Shaping a nanobody against a cold shock protein

The surface our binder covers combines exposed phenylalanines and a histidine on beta strands, a short polar helix, and loops that mix charged and aromatic side chains. It belongs to a CspA family cold shock protein from Actinomycetes.

Target sequence: MTQGTVKWFSGAKGFGFITPAGGGRDLFVHHSEVQDYDFTGLADNLAVEFEVSEGQKGPQAKSVRVL

Starting nanobody: QVQLQESGGGLVAAGGSLRLSCAASGNTSSIKVTGWYRQAPGKERELVASIKSSGTTKYADSVKGRFTISRDNAKNTVYLAMASLKPEDTAVYYCAAITRRPPGYTYPDPDGGIYWGQGTQVTVSS

Predicted starting complex, target first:
């Protein structure tokens, strides 16, 4: 599991980006990968842990949970 | 694959009550979460309340104690009971639902898996 902070997340649109700890490119996160997602969204700068997945569309965050 | 229809909006005096309904059709067994959003003129849509298929509910701080979200599974309908209404509750209210992602499915759009109704106007007069 990797850690980072929420850069932004739109609860209404159901996606956002995470800034990984230690640097690197921001990671796309879809609501289907957020544990127990309930439309509340994820606040800017919220600490999260996740798995990094490399897809054909670039790096993504998977299995995201709030710390 | 899910359609949502809101009803129950209207004009109400401050302090009054309304109950909004969100009737779901289509593949309703796939719904994981249903929520109510509202959008006032010139503002972004904001989450008002949500209810998971498990029954767990959440509320925005601005409506806690005044609004109640509930579900009637037999009718595939989610309600928003609004009491002690204030002029600042004036908005278009939208029902939204999140469905379970099928295994192996990749959504073509980044906002896939969320379905919206057309909205119902609530106006609270002072």

All structures and binding effects here are computed, not measured, and may be mistaken. Residues are numbered sequentially along each chain, without an antibody scheme.

At the outset, the binder's CDR1, CDR2 and framework meet the target loop from D36 to T40, while CDR3 extends from there across the helix and strands. Each step modifies the current lead, the best design so far, and its substitutions are kept only if the prediction improves.

We begin in CDR3, where binder D111 rests against target K13 and F15. Would you expect D111S to destabilise the complex? No, the complex is predicted to be stabilised, and S111 joins the current lead. Serine hydrogen bonds to the backbone of target K13. Its short reach may suit that spot well enough to outweigh the lost packing and a lost backbone hydrogen bond between binder P110 and target H30.

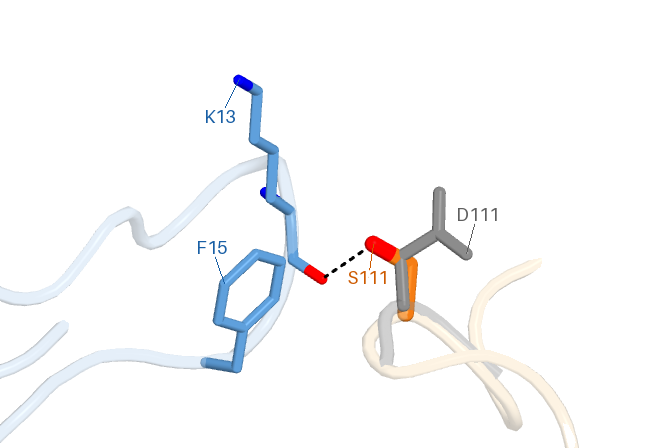
D111S beside target K13 and F15, with the old side chain gray, the new one orange and target residues blue. Only one of the repeated predictions is pictured each time, with dashes for its possible hydrogen bonds; the discussion ignores those that don't recur across predictions.

Next door, binder P110 lies against target F15 and F28. How does P110S look for binding? Poor; predicted binding deteriorates. The new residue's backbone bonds to target H30, but the aromatic packing goes, as does binder S111's bond to target K13. Proline's nonpolar ring probably both suits the phenylalanines and steadies the loop.

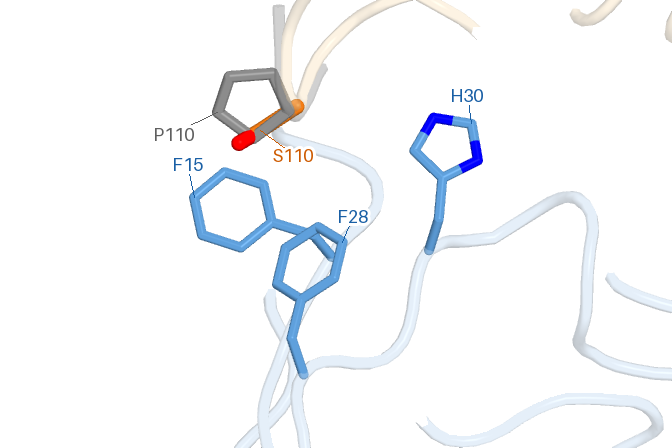
P110S with target F15, F28 and H30.

Binder Y107, also in CDR3, leans on target H30. What is your best estimate: does Y107L strengthen, weaken or preserve binding? It weakens it, by this prediction. The variant cannot be placed reliably on the target, so we can only infer that leucine is a poor substitute for tyrosine's flat ring.

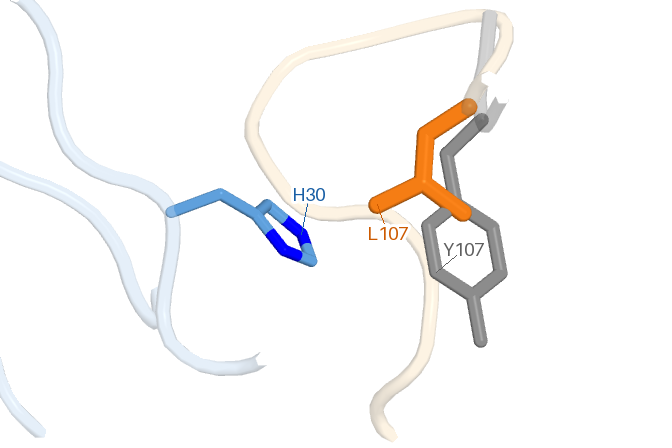
Y107L with target H30.

Binder I98 contacts target Y37 and F39, while binder S111 holds the backbone of target K13. How do I98L and S111N together change affinity? They are predicted to lower it sharply. With no dependable structure and two simultaneous changes, we cannot divide the blame.

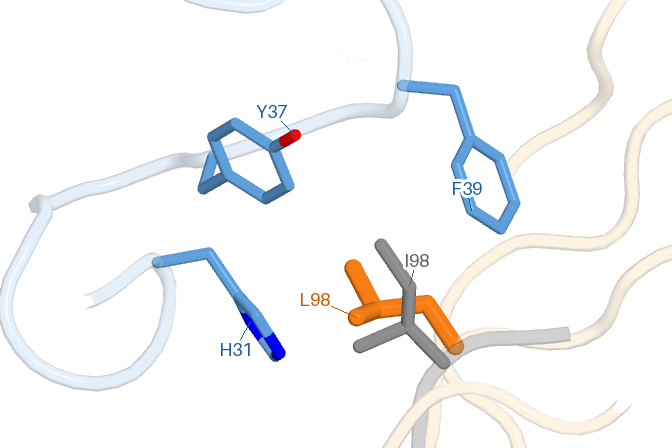
I98L with target H31, Y37 and F39.

In CDR2, binder K58 lies against target D38 and forms a salt bridge with it. Suppose K58Y were introduced: what would happen to binding? Little change is predicted, and the current lead keeps K58. Tyrosine settles against target T40 instead, perhaps making up for the lost charge pair.

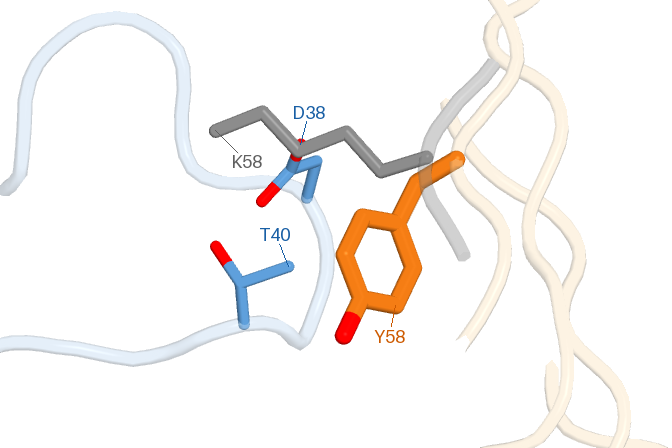
K58Y with target D38 and T40.

Binder G113 in CDR3 only grazes target H31. With G113N, does the binder become less sticky? Yes, it is predicted to be far less sticky. No trustworthy arrangement emerges to explain why, though the loop may need glycine's small size or backbone freedom, since the neighbouring G112 backbone bonds to target H30 and H31.

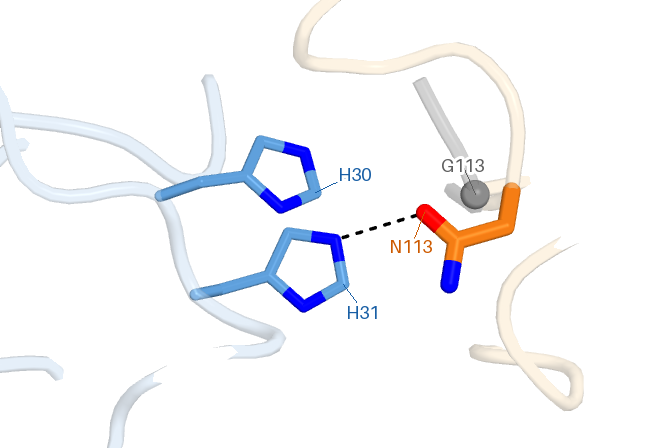
G113N with target H30 and H31.

Return to binder S111 and its bond to the target K13 backbone. Would you expect S111Q to destabilise the complex? Yes, the modelled complex is less stable. Glutamine lies against target K13 and F15, and binder P110 regains its bond to target H30, much as with the original aspartate. This suggests that serine's bond is worth more than that alternative arrangement.

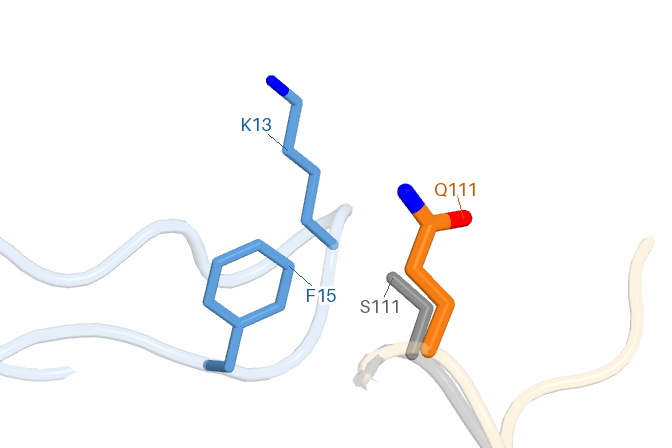
S111Q with target K13 and F15.

Binder T34 in CDR1 brushes target F39, and binder I114 in CDR3 sits against target H31 and F39. How does the pair T34N and I114L look? Promising: predicted binding improves, and both enter the current lead. N34 still hardly meets F39, while L114 keeps F39 and exchanges H31 for target K13. Binder I98 picks up target H31. Better distributed packing is a plausible reason, but neither substitution can claim the gain alone.

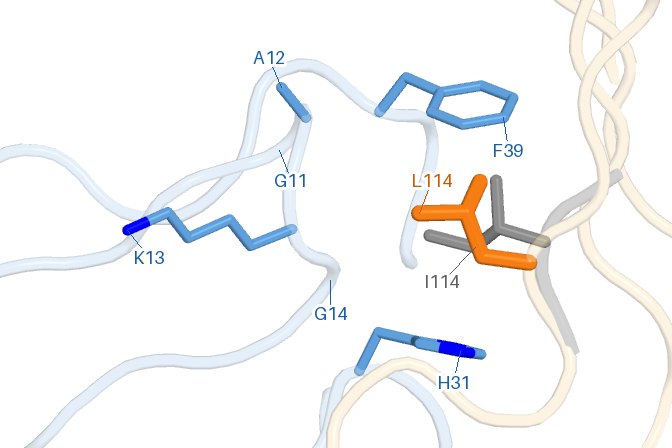
I114L with target G11 to G14, H31 and F39.

Binder K58 now pairs with target D38 and touches T40; in CDR3, binder R101 pairs with target E33 and both packs against and hydrogen bonds to S32. Would you estimate that K58H with R101S strengthens, weakens or preserves binding? It weakens it greatly, by this prediction. H58 retains only T40, S101 finds no lasting partner, and binder Y107 shifts from target H30 to F28 and K57. Both salt bridges are gone. The earlier tolerance of K58Y casts suspicion on R101S, without isolating it.

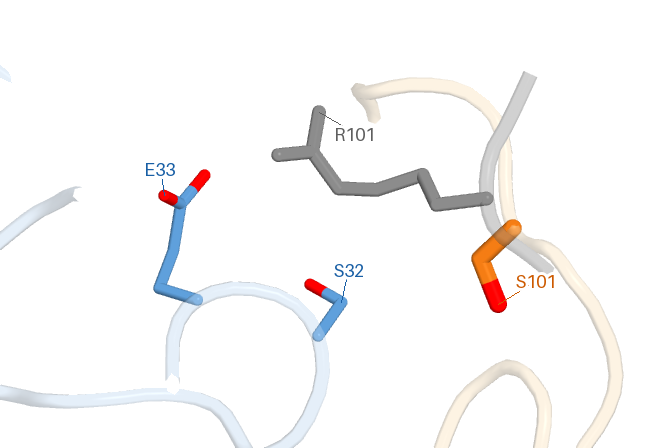
R101S with target S32 and E33.

In the current lead, binder Y107 still rests on target H30. How does Y107N change affinity? Computed affinity falls steeply. The binding geometry is too uncertain to read, but a small amide presumably cannot supply tyrosine's broad contact surface.

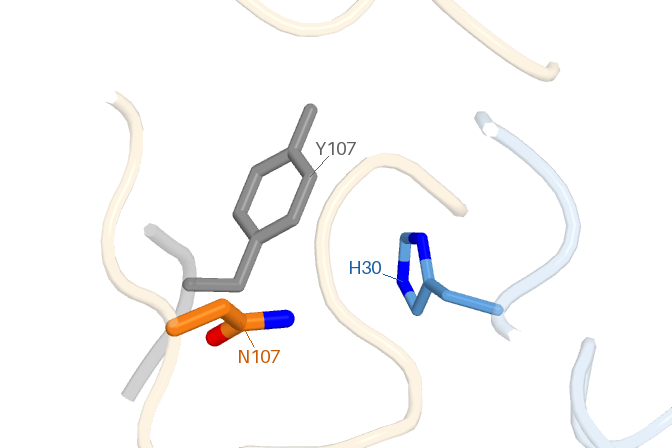
Y107N with target H30.

Binder V33 in CDR1 touches target D38 and F39. Suppose we introduce V33L: what happens to binding? It is expected to improve, and L33 joins the current lead. Leucine keeps both contacts and also reaches target Y37, although binder S50 loses its bond to the target D38 backbone. The extra carbon seems to fill space beside the two aromatic rings.

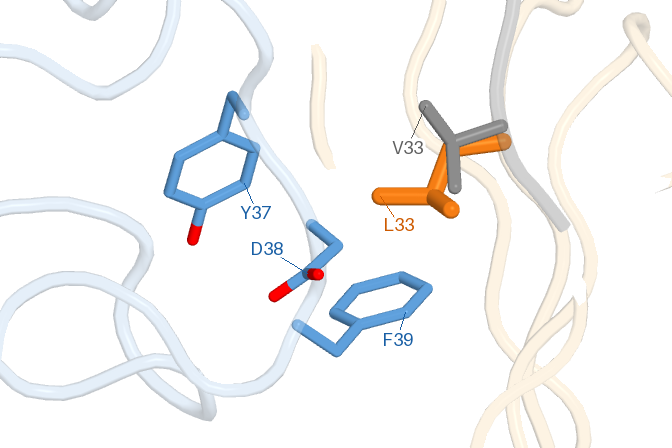
V33L with target Y37, D38 and F39.

Nearby, binder G35 makes only glancing contact with target F39. Does G35N make the binder less sticky? Yes, much less so in the prediction. No reliable placement shows the cause; an added side chain may crowd the space around F39 or disturb the nanobody's own packing.

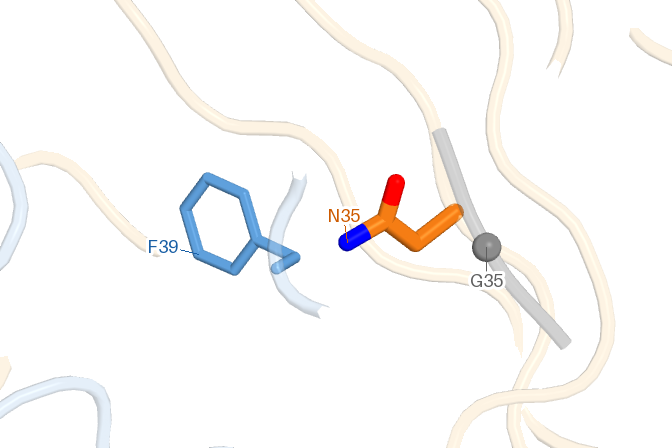
G35N with target F39.

Binder K52 in CDR2 forms a salt bridge with target D36, bonds to its backbone and lies against target D38. Would you expect K52H to destabilise the complex? Yes, predicted stability drops. Histidine makes no persistent target contact, probably because it is shorter than lysine and mostly uncharged.

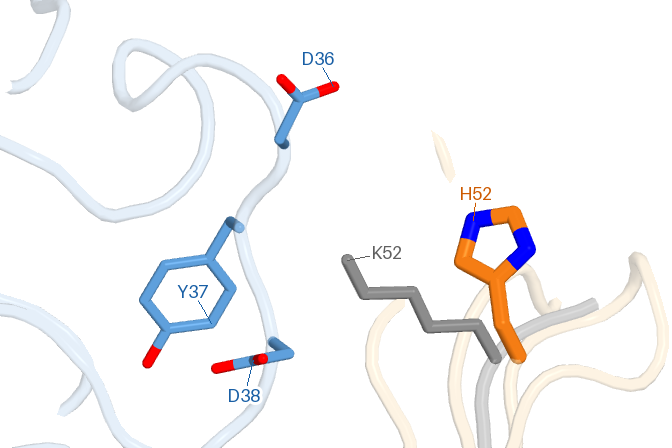
K52H with target D36, Y37 and D38.

Binder T99 in CDR3 scarcely reaches target H31. How does T99D look for binding? Poor; modelled binding deteriorates. Aspartate remains just as peripheral, and binder R100 gains contact with target S32, but binder Y37, K52 and R101 lose hydrogen bonds to target G11, D36 and S32, respectively. Local contacts do not explain this; the new charge may shift how the binder sits.

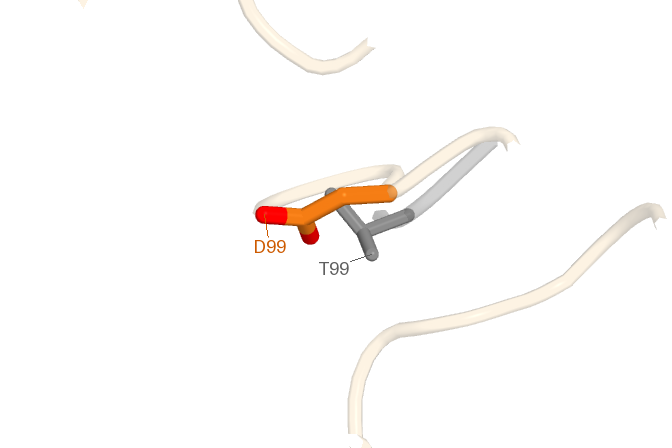
T99D, with no target residue near enough to draw.

Binder L33 spans target Y37, D38 and F39. What is your estimate for L33Y: stronger, weaker or preserved binding? Much weaker, by this prediction. Tyrosine touches target Y37 and F39 and bonds to the former's backbone, while the binder's own Y37 gains a bond to the target F39 backbone. Yet position 33 loses D38, and binder K52 loses its bond to the target D36 backbone. The ring may be too bulky, whatever hydrogen bonds it brings.

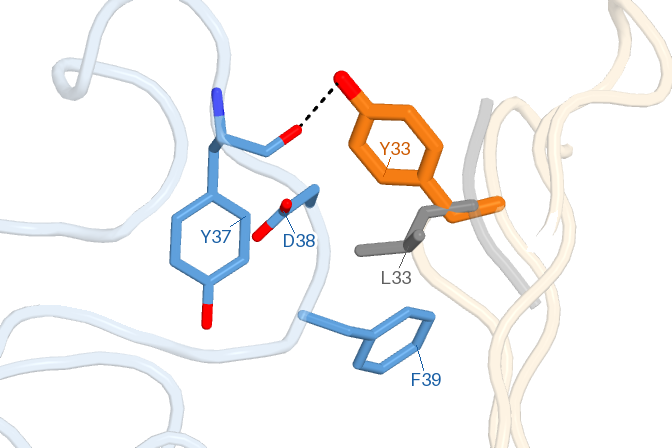
L33Y with target Y37, D38 and F39.

Consider again binder Y107 against target H30. How does Y107H change affinity? It is predicted to lower it greatly. Histidine lies against target G55 instead, and binder K52 loses its bond to the target D36 backbone. Given leucine and asparagine too, the site seems to need more than hydrophobicity, polarity or a small ring alone.

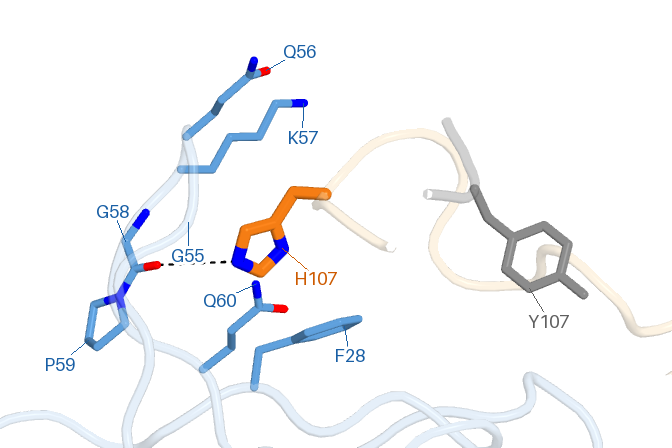
Y107H, with the old binder overlaid on the new pose, near target F28 and G55 to Q60.

Binder L33 contacts target Y37, D38 and F39, and binder L114 contacts target K13 and F39. Suppose L33V and L114M were introduced together: what would happen? Predicted binding would weaken severely. Valine gives up target Y37, and binder S50 recovers its bond to the target D38 backbone. Methionine leaves K13 and touches target A12, G14, H31 and F39. Undoing the earlier gain at position 33 probably contributes, but methionine's share is unresolved.

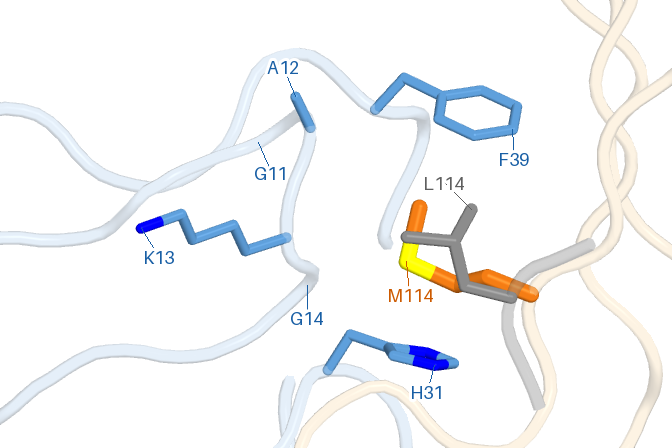
L114M with target G11 to G14, H31 and F39.

Binder P110 covers target F15 and F28, while binder G113 skims target H31. With P110W and G113N, does the binder become less sticky? Yes, far less sticky as computed, and its position on the target is uncertain. G113N alone already brings a large predicted loss, so we learn little about tryptophan.

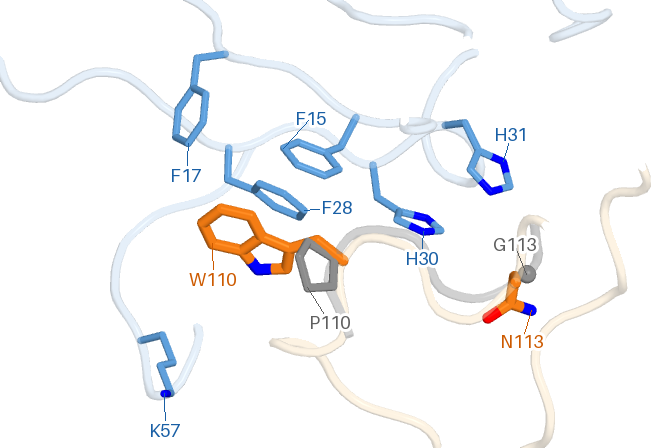
P110W and G113N with target F15, F17, F28, H30, H31 and K57.

In CDR2, binder S50 touches target F39, and binder K52 engages target D36 and D38. Would you expect S50I with K52R to destabilise the complex? Yes, the predicted destabilisation is large. Isoleucine meets target D38 and F39; arginine bonds to the backbones of target D36 and Y37 but lacks the salt bridge. Binder Y37 also loses target G11 and A12, and binder K58 loses its packing against D38. Added bulk may displace the binder, though neither substitution is tested alone.

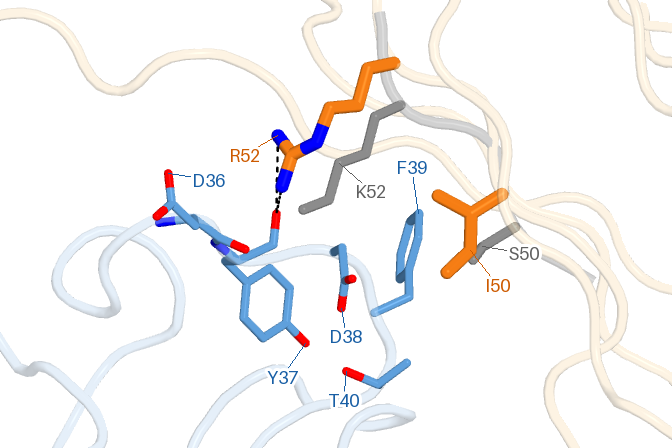
S50I and K52R with target D36 to T40.

The best design overall comes from the V33L step and carries V33L, T34N, D111S and I114L. Its predicted binding is far better than that of the starting nanobody, with moderate confidence in the modelled interface.

Final sequence: QVQLQESGGGLVAAGGSLRLSCAASGNTSSIKLNGWYRQAPGKERELVASIKSSGTTKYADSVKGRFTISRDNAKNTVYLAMASLKPEDTAVYYCAAITRRPPGYTYPDPSGGLYWGQGTQVTVSS

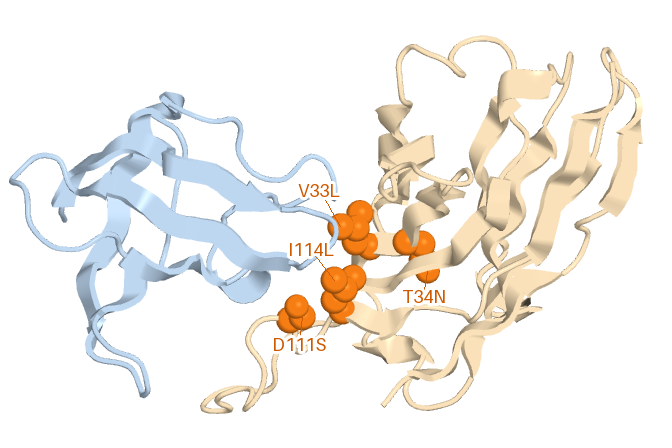
The whole final complex, with the target pale blue, the binder pale orange and side chains that differ from the start as orange spheres.

What, then, does this target want? The predictions favor a close, largely nonpolar fit around target F39, supplied by binder L33, Y37, L47, S50, A96, I98 and L114. At position 33, leucine is preferred to smaller valine and bulkier tyrosine, while N34 and L114 are supported only as a pair. Along the strands and adjoining loop, they favor binder P110 against target F15 and F28, Y107 against target H30, and a small hydroxyl at 111 for the target K13 backbone.

They also favor keeping long, positive side chains opposite the acidic residues: binder K52 at target D36 and, less directly established, binder R101 at target E33. Binder position 58 is more forgiving, accepting tyrosine. They argue against asparagine in place of binder G35 or G113, aspartate at 99, and the combined enlargement of 50 and 52. Even a residue that hardly meets the target can matter, and a new contact must be weighed against those it displaces.